# Nanobody edits against a Streptomyces DUF6193 protein

The target was a DUF6193 family natural product biosynthesis protein from an unclassified Streptomyces.

Target sequence: MESIEEEAGSADESVAAKWADVLSCDPDLIDRAVPRTAYSHLSLRQFYPMVGHGVLFLRRSTRWPYARDVATAYPLFKGGYRVFRDSDRTELGEVDTVEEAYALIAAHLPDDCGRPSR

Starting nanobody, numbered sequentially along the chain: QVQLQESGGGLVQPGGSLRLSCAASGLTFNSYAMGWFRQAPGKEREFVAMIMIMFDITDYADSVKGRFTISRDNGKNTVYLQMDSLKPEDTAVYYCAAVPSSGLARPKELSPDSWGQGTQVTVSS

This is the structural model for those sequences.
Amino acid sequence: MESIEEEAGSADESVAAKWADVLSCDPDLIDRAVPRTAYSHLSLRQFYPMVGHGVLFLRRSTRWPYARDVATAYPLFKGGYRVFRDSDRTELGEVDTVEEAYALIAAHLPDDCGRPSR
Amino acid sequence: QVQLQESGGGLVQPGGSLRLSCAASGLTFNSYAMGWFRQAPGKEREFVAMIMIMFDITDYADSVKGRFTISRDNGKNTVYLQMDSLKPEDTAVYYCAAVPSSGLARPKELSPDSWGQGTQVTVSS
């Protein structure tokens, strides 16, 4: 039943290891609710997570240049999140909660998941 | 270490416009969020606008949204606040503020670690 590929997949292992790092990272680097909520979406676990400047980025590639067509939830100083797809600077919405932000991101994934946004 | 210098304040009639500038030095500009707070006499300092420099993501207090625009010029390490449709209630000392990336995890608990000296904006007929 057990597959060597499931245990030894190098790209999948790199993504999984990075998620483990991000989910346990110092809460002074990012609000932990952010990666936890992202991880609760199965469709987002496949992407390589990166944290910087209090923001979680999800990338479709582990190899540079990284596609930036998975949207990002930017925390706002007034509270809530502004959700942008950085590849074309399309604002998907401004929402009050991290849960709303990641629901919006998951609904607008690049694989022909709906109407084009600009 | 980090130094912030505001300019562009002044006296203006209601409905008028001003543009504030904040030049930053002693920092890695792209690693900061920068913006503006204001304090009217007898009132607490309040959030006006902020920009995450690296990402060009802006945020505004509800009282100024639609009238004020924050922007940056990375080549000059400068943030601007364009203030249009000014009202008497906008009268305050405006402070430039900077938040390093280490302070961005919980931006609603906003605690800038660097402040300018302030520039007076007076909106009066």

All structures and effects on binding described here are a model's predictions, plausible at best and not measured.

## Trial 1

The edits were F55L, D59Y, S101A and P107T. In the binder's CDR2, F55 lay against target H53, F57 and Y74, while D59 hydrogen-bonded to the backbone of target F77 and K78. In CDR3, S101 touched target H53, and P107 rested on target P75, L76 and F77.

The variant underperformed the starting design by a wide margin in silico and could not be placed reliably. Losing an aromatic ring and a hydrogen-bonding carboxylate together may have undermined CDR2.

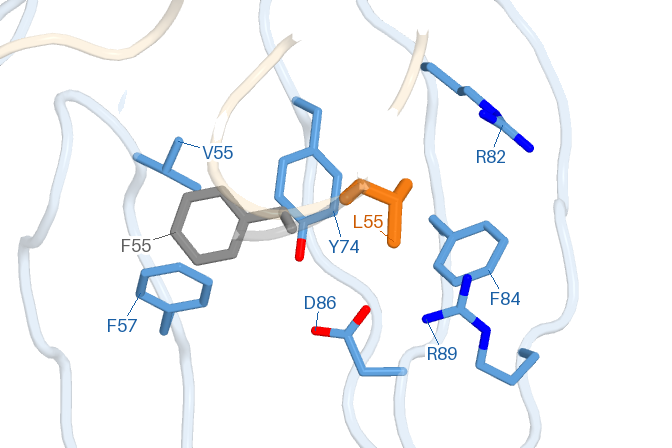
F55L near target F57, Y74 and F84, with the old side chain gray, the new one orange and target residues blue. Here and below, any dashes link polar atoms that lie close in one sampled model; the description keeps to bonds found in a majority of the models.

## Trial 2

S31I changed a CDR1 residue that grazed target H53. A105G and R106F changed CDR3, where A105 packed against target I30 and R106 brushed target P27.

In silico, this combination badly underperformed the parent sequence, with no dependable binding pose. Glycine may have loosened CDR3, or the new hydrophobic groups may have fitted poorly.

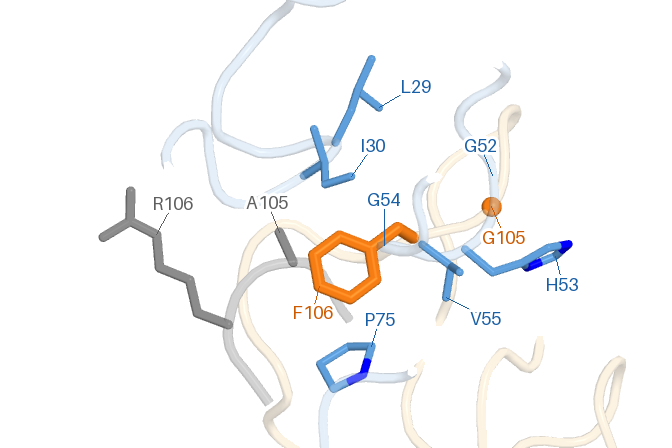
R106F and A105G overlaid on the parent's pose, near target L29, I30 and H53.

## Trial 3

This trial combined D56G, V99I and P107A. The backbone of binder D56, in CDR2, hydrogen-bonded to target R89. In CDR3, V99 had no consistent contact, and P107 lay on target P75, L76 and F77.

The result underperformed in silico, and its placement was uncertain. Adding a glycine and removing a proline could have made both loops more flexible.

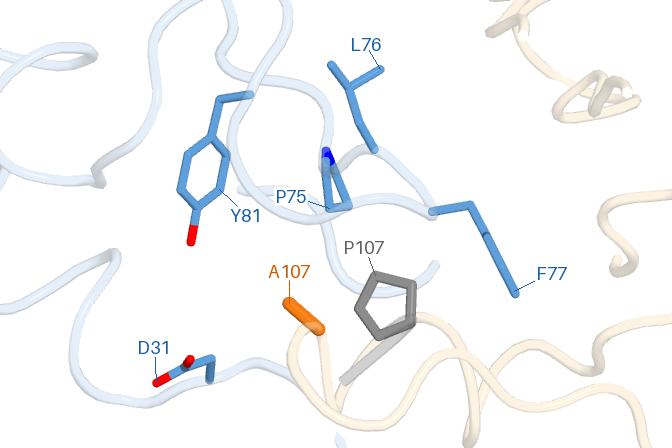
P107A beside target P75, L76 and F77.

## Trial 4

The single edit P112M replaced a CDR3 proline that had no lasting contact with the target.

It strongly outperformed the parent sequence in silico and was carried forward. M112 packed against target F77, and its long, flexible hydrophobic side chain probably reached a ring that proline could not. Elsewhere, binder D59 gained a salt bridge to target K78 and binder P107 left target P75 and L76, suggesting that the loop also resettled.

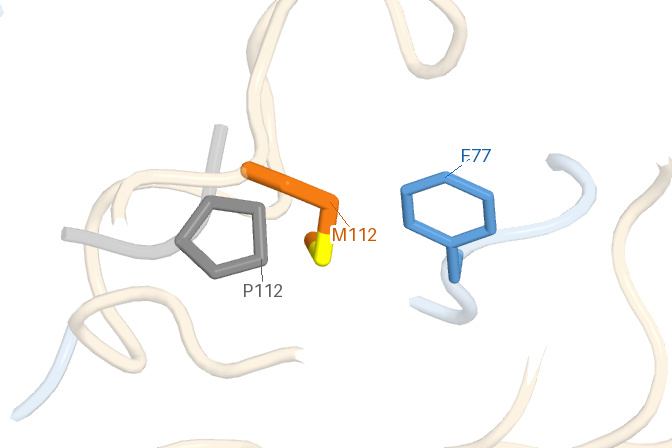
P112M beside target F77.

## Trial 5

Next came T58V in CDR2, with L104F and R106L in CDR3. Binder T58 hydrogen-bonded to target R82 through both backbone and side chain, L104 packed on target F77, and R106 formed a salt bridge with target D28.

The variant markedly underperformed the new parent sequence in silico. F104 still met target F77, but V58 kept only the backbone bond and L106 had no stable contact. Giving up two polar interactions for no new contact was the likely cost.

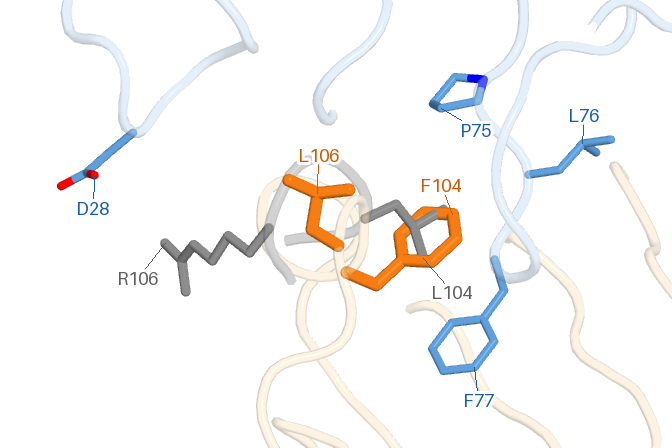
L104F and R106L near target D28, P75 and F77.

## Trial 6

M50W, M54N and D59W altered CDR2, and S102T altered CDR3. Binder M50 packed against target F77, and M54 against target H53. D59 held the target's F77–K78 backbone and paired with the K78 charge, while S102 skimmed target D28, L29, H53 and G54.

Heavy underperformance followed in silico, without a trustworthy pose. Two tryptophans may have crowded the F77 loop, and W59 could not reproduce the carboxylate's bonds.

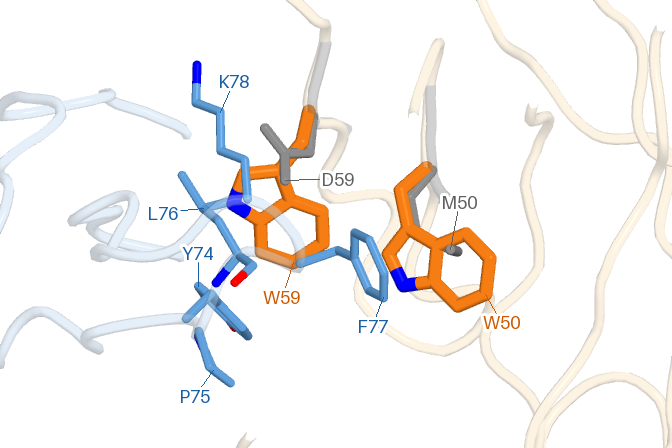
D59W and M50W overlaid on the parent's pose, near target L76, F77 and K78.

## Trial 7

S111D put a negative charge at a CDR3 position with no regular target contact.

On its own, this edit substantially underperformed in silico. D111 made no steady contact either, but binder L104 lost its packing on target F77. That suggested an indirect effect on loop shape, whose cause the contacts did not reveal.

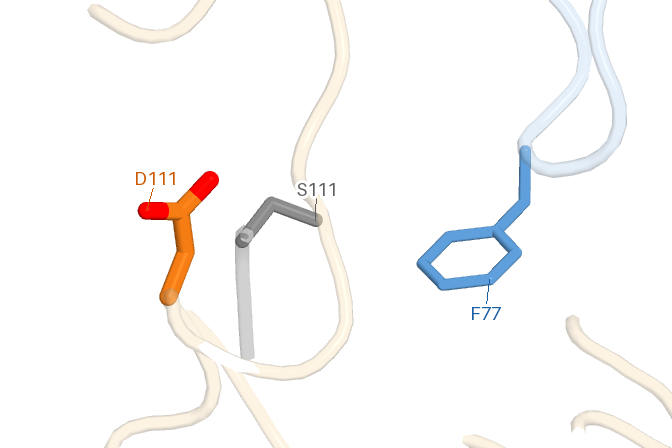
S111D shown with target F77.

## Trial 8

The edits were F55E and I57L in CDR2, and S101N and S111T in CDR3. Binder F55 packed against target H53, F57 and Y74, I57 against Y74, and S101 against H53. S111 had no persistent partner.

The set underperformed severely in silico and yielded no reliable complex. A charged glutamate was plausibly a poor match for the aromatic patch, though the other edits could have contributed.

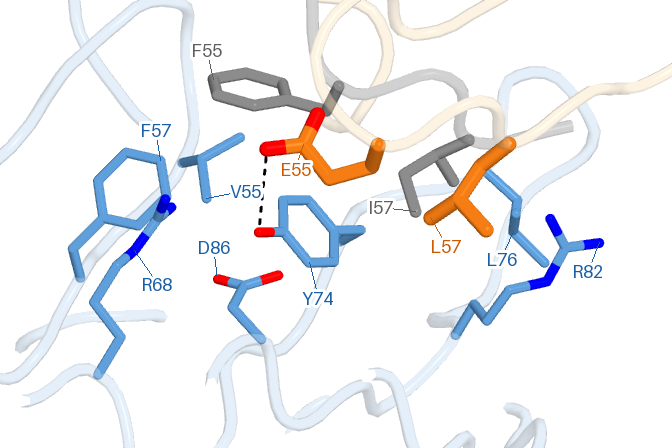
F55E and I57L near target F57, Y74 and R82.

## Trial 9

F55Q, T58K, D59W and S101G were tried together. Binder F55 covered the target's aromatic patch, T58 bonded to target R82, D59 engaged target F77 and K78, and S101 touched target H53.

Again the variant greatly underperformed in silico, its position unresolved. Three CDR2 side chains with clear partners had changed at once, and K58 may also have been repelled by target R82.

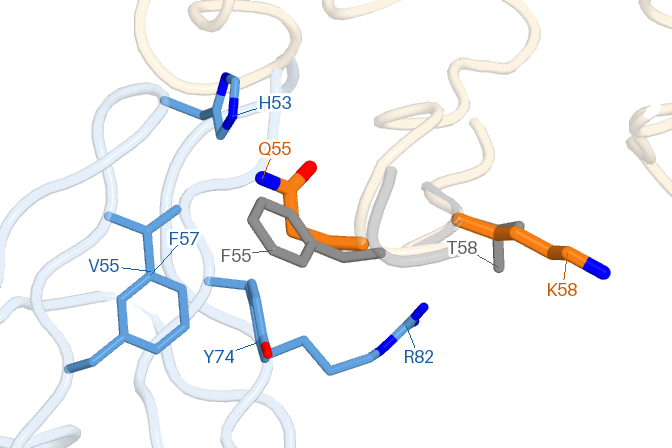
F55Q and T58K overlaid on the parent's pose, near target F57, Y74 and R82.

## Trial 10

K108R exchanged one positive side chain for another at a CDR3 position that only grazed target F77.

It performed about level with the parent sequence in silico and was not kept. R108 made no consistent contact, so this side chain probably contributed little.

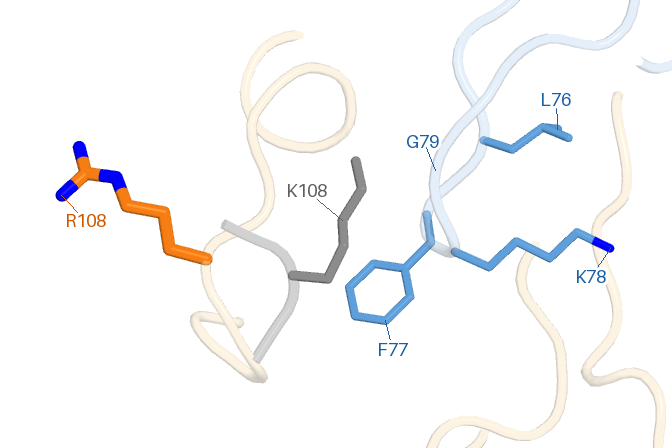
K108R near target F77 and K78.

## Trial 11

D59A in CDR2 accompanied S102P, A105S and R106H in CDR3. Binder D59 and R106 formed salt bridges with target K78 and D28, respectively. S102 lightly touched target D28, L29, H53 and G54, and A105 brushed target D31.

This variant sharply underperformed in silico, and no pose was convincing. Removing both charged partners was a plausible cause, as was the backbone restriction imposed by proline.

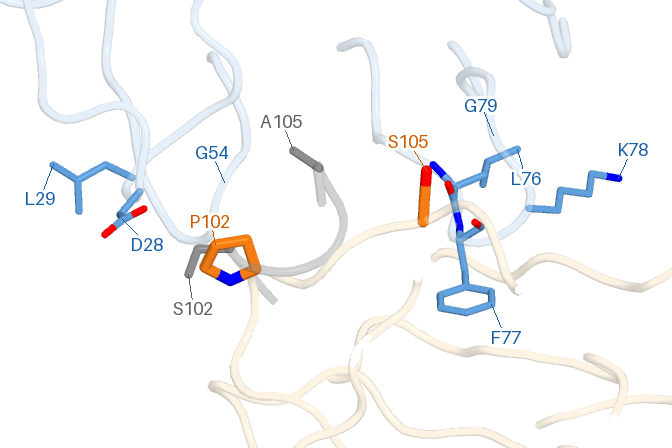
S102P and A105S overlaid on the parent's pose, near target D28, L29 and G54.

## Trial 12

V99I, P107A and L110G changed three CDR3 residues, none of which had a steady target contact in the parent sequence.

Together they outperformed it in silico and were retained. A107 packed on target F77, while I99 and G110 still lacked stable contacts. Binder A105 gained packing on target P75, and R106 on target D31, so the smaller side chains may have let the loop settle closer. V99I and P107A had also appeared in trial 3, but both the parent and the third edit differed, leaving individual credit unclear.

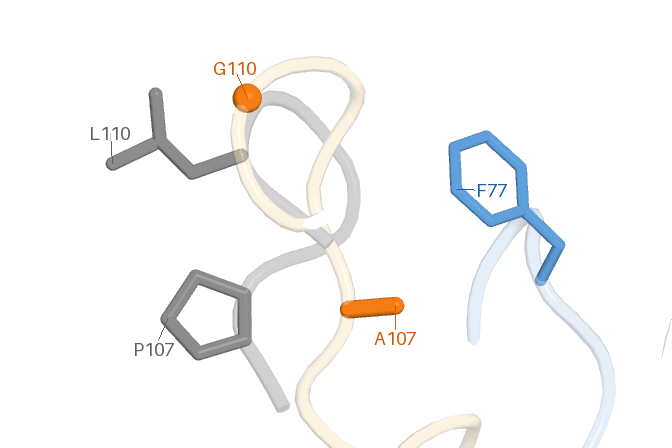
P107A and L110G shown with target F77.

## Trial 13

S31V, F55H and L104A touched all three CDRs. Binder S31 grazed target H53, F55 packed against target H53, V55, F57 and Y74, and L104 lay on target F77.

In silico the variant underperformed by a large margin and had no well-defined pose. The more polar histidine and the shorter alanine probably reduced hydrophobic coverage of both patches.

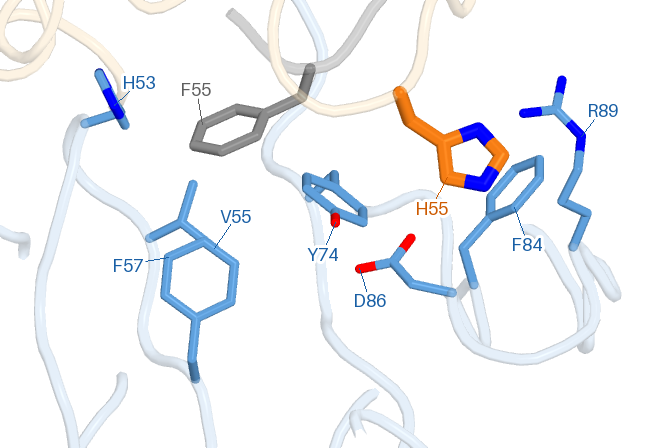
F55H near target H53, V55, F57 and Y74.

## Trial 14

K108R was tried on the updated parent sequence, where binder K108 still just brushed target F77.

The two designs were roughly tied in silico, and lysine stayed. R108 kept the glancing contact, and binder R106 lost its packing on target D31 at little apparent cost.

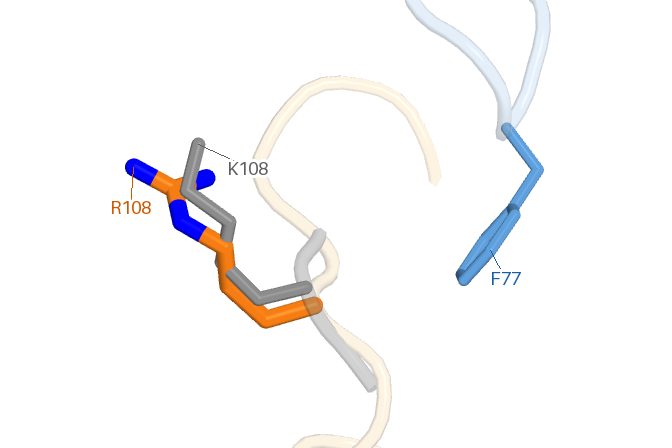
K108R beside target F77.

## Trial 15

The edits were N30S in CDR1, I57V in CDR2, and E109I and S111D in CDR3. Binder N30 skimmed target H53, I57 packed on target Y74, E109 grazed target F77, and S111 had no steady contact.

The combination outperformed the parent sequence in silico and was adopted. V57 packed against target Y74, R82 and F84, perhaps because the shorter side chain seated better. Contacts at the other three positions were unchanged. S111D, costly in trial 7, was tolerated here, possibly because CDR3 had changed or E109I removed a nearby negative charge. No edit's share was isolated.

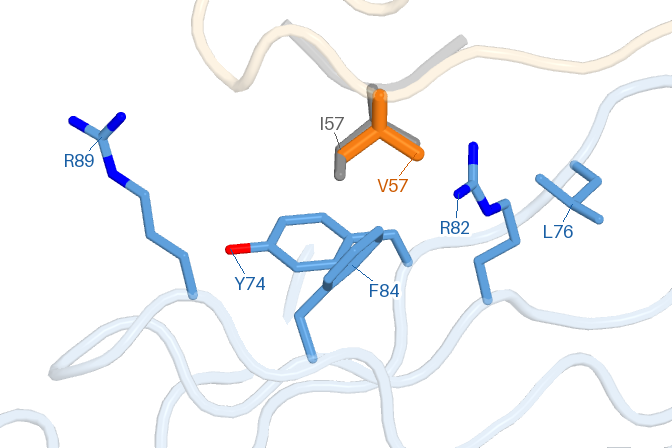
I57V among target Y74, R82 and F84.

## The resulting design

The trial 15 variant was the best overall. It carried N30S, I57V, V99I, P107A, E109I, L110G, S111D and P112M, and far outperformed the start in silico, with a confidently predicted interface.

Final sequence: QVQLQESGGGLVQPGGSLRLSCAASGLTFSSYAMGWFRQAPGKEREFVAMIMIMFDVTDYADSVKGRFTISRDNGKNTVYLQMDSLKPEDTAVYYCAAIPSSGLARAKIGDMDSWGQGTQVTVSS

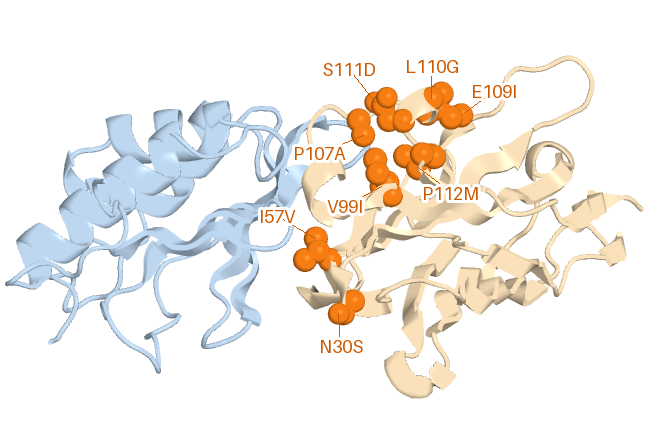
The final complex, with the target pale blue, the binder pale orange and side chains that differ from the start as orange spheres.

## What this target wants from a binder

The predictions favored surrounding target F77 with hydrophobic side chains: binder F37 and F47 from the framework, M50 from CDR2, and L104, A107 and M112 from CDR3. Methionine at 112 was the only edit shown to help by itself.

They also favored nonpolar cover for the target's other aromatic residues. Binder F55 lay across target H53, V55, F57 and Y74, with M52 on Y74 and P75, M54 and S101 on H53, and the compact V57 on Y74, R82 and F84.

Polar partners completed the modelled interface. Binder T58 offered a hydroxyl to target R82, and D59 offered a carboxylate to target K78 and the adjoining backbone. Binder K65 paired with target E94, and R106 with an aspartate on the target's D28–D31 loop.

The predictions argued against replacing binder F55, T58, D59, S101 or R106. Every variant that did so underperformed, although each carried other edits too. Bulky additions at 50 and 59 looked similarly unpromising. CDR3 positions with little direct contact offered more room for predicted gains, but an acidic residue at 111 depended on its context, and lysine and arginine were interchangeable at 108.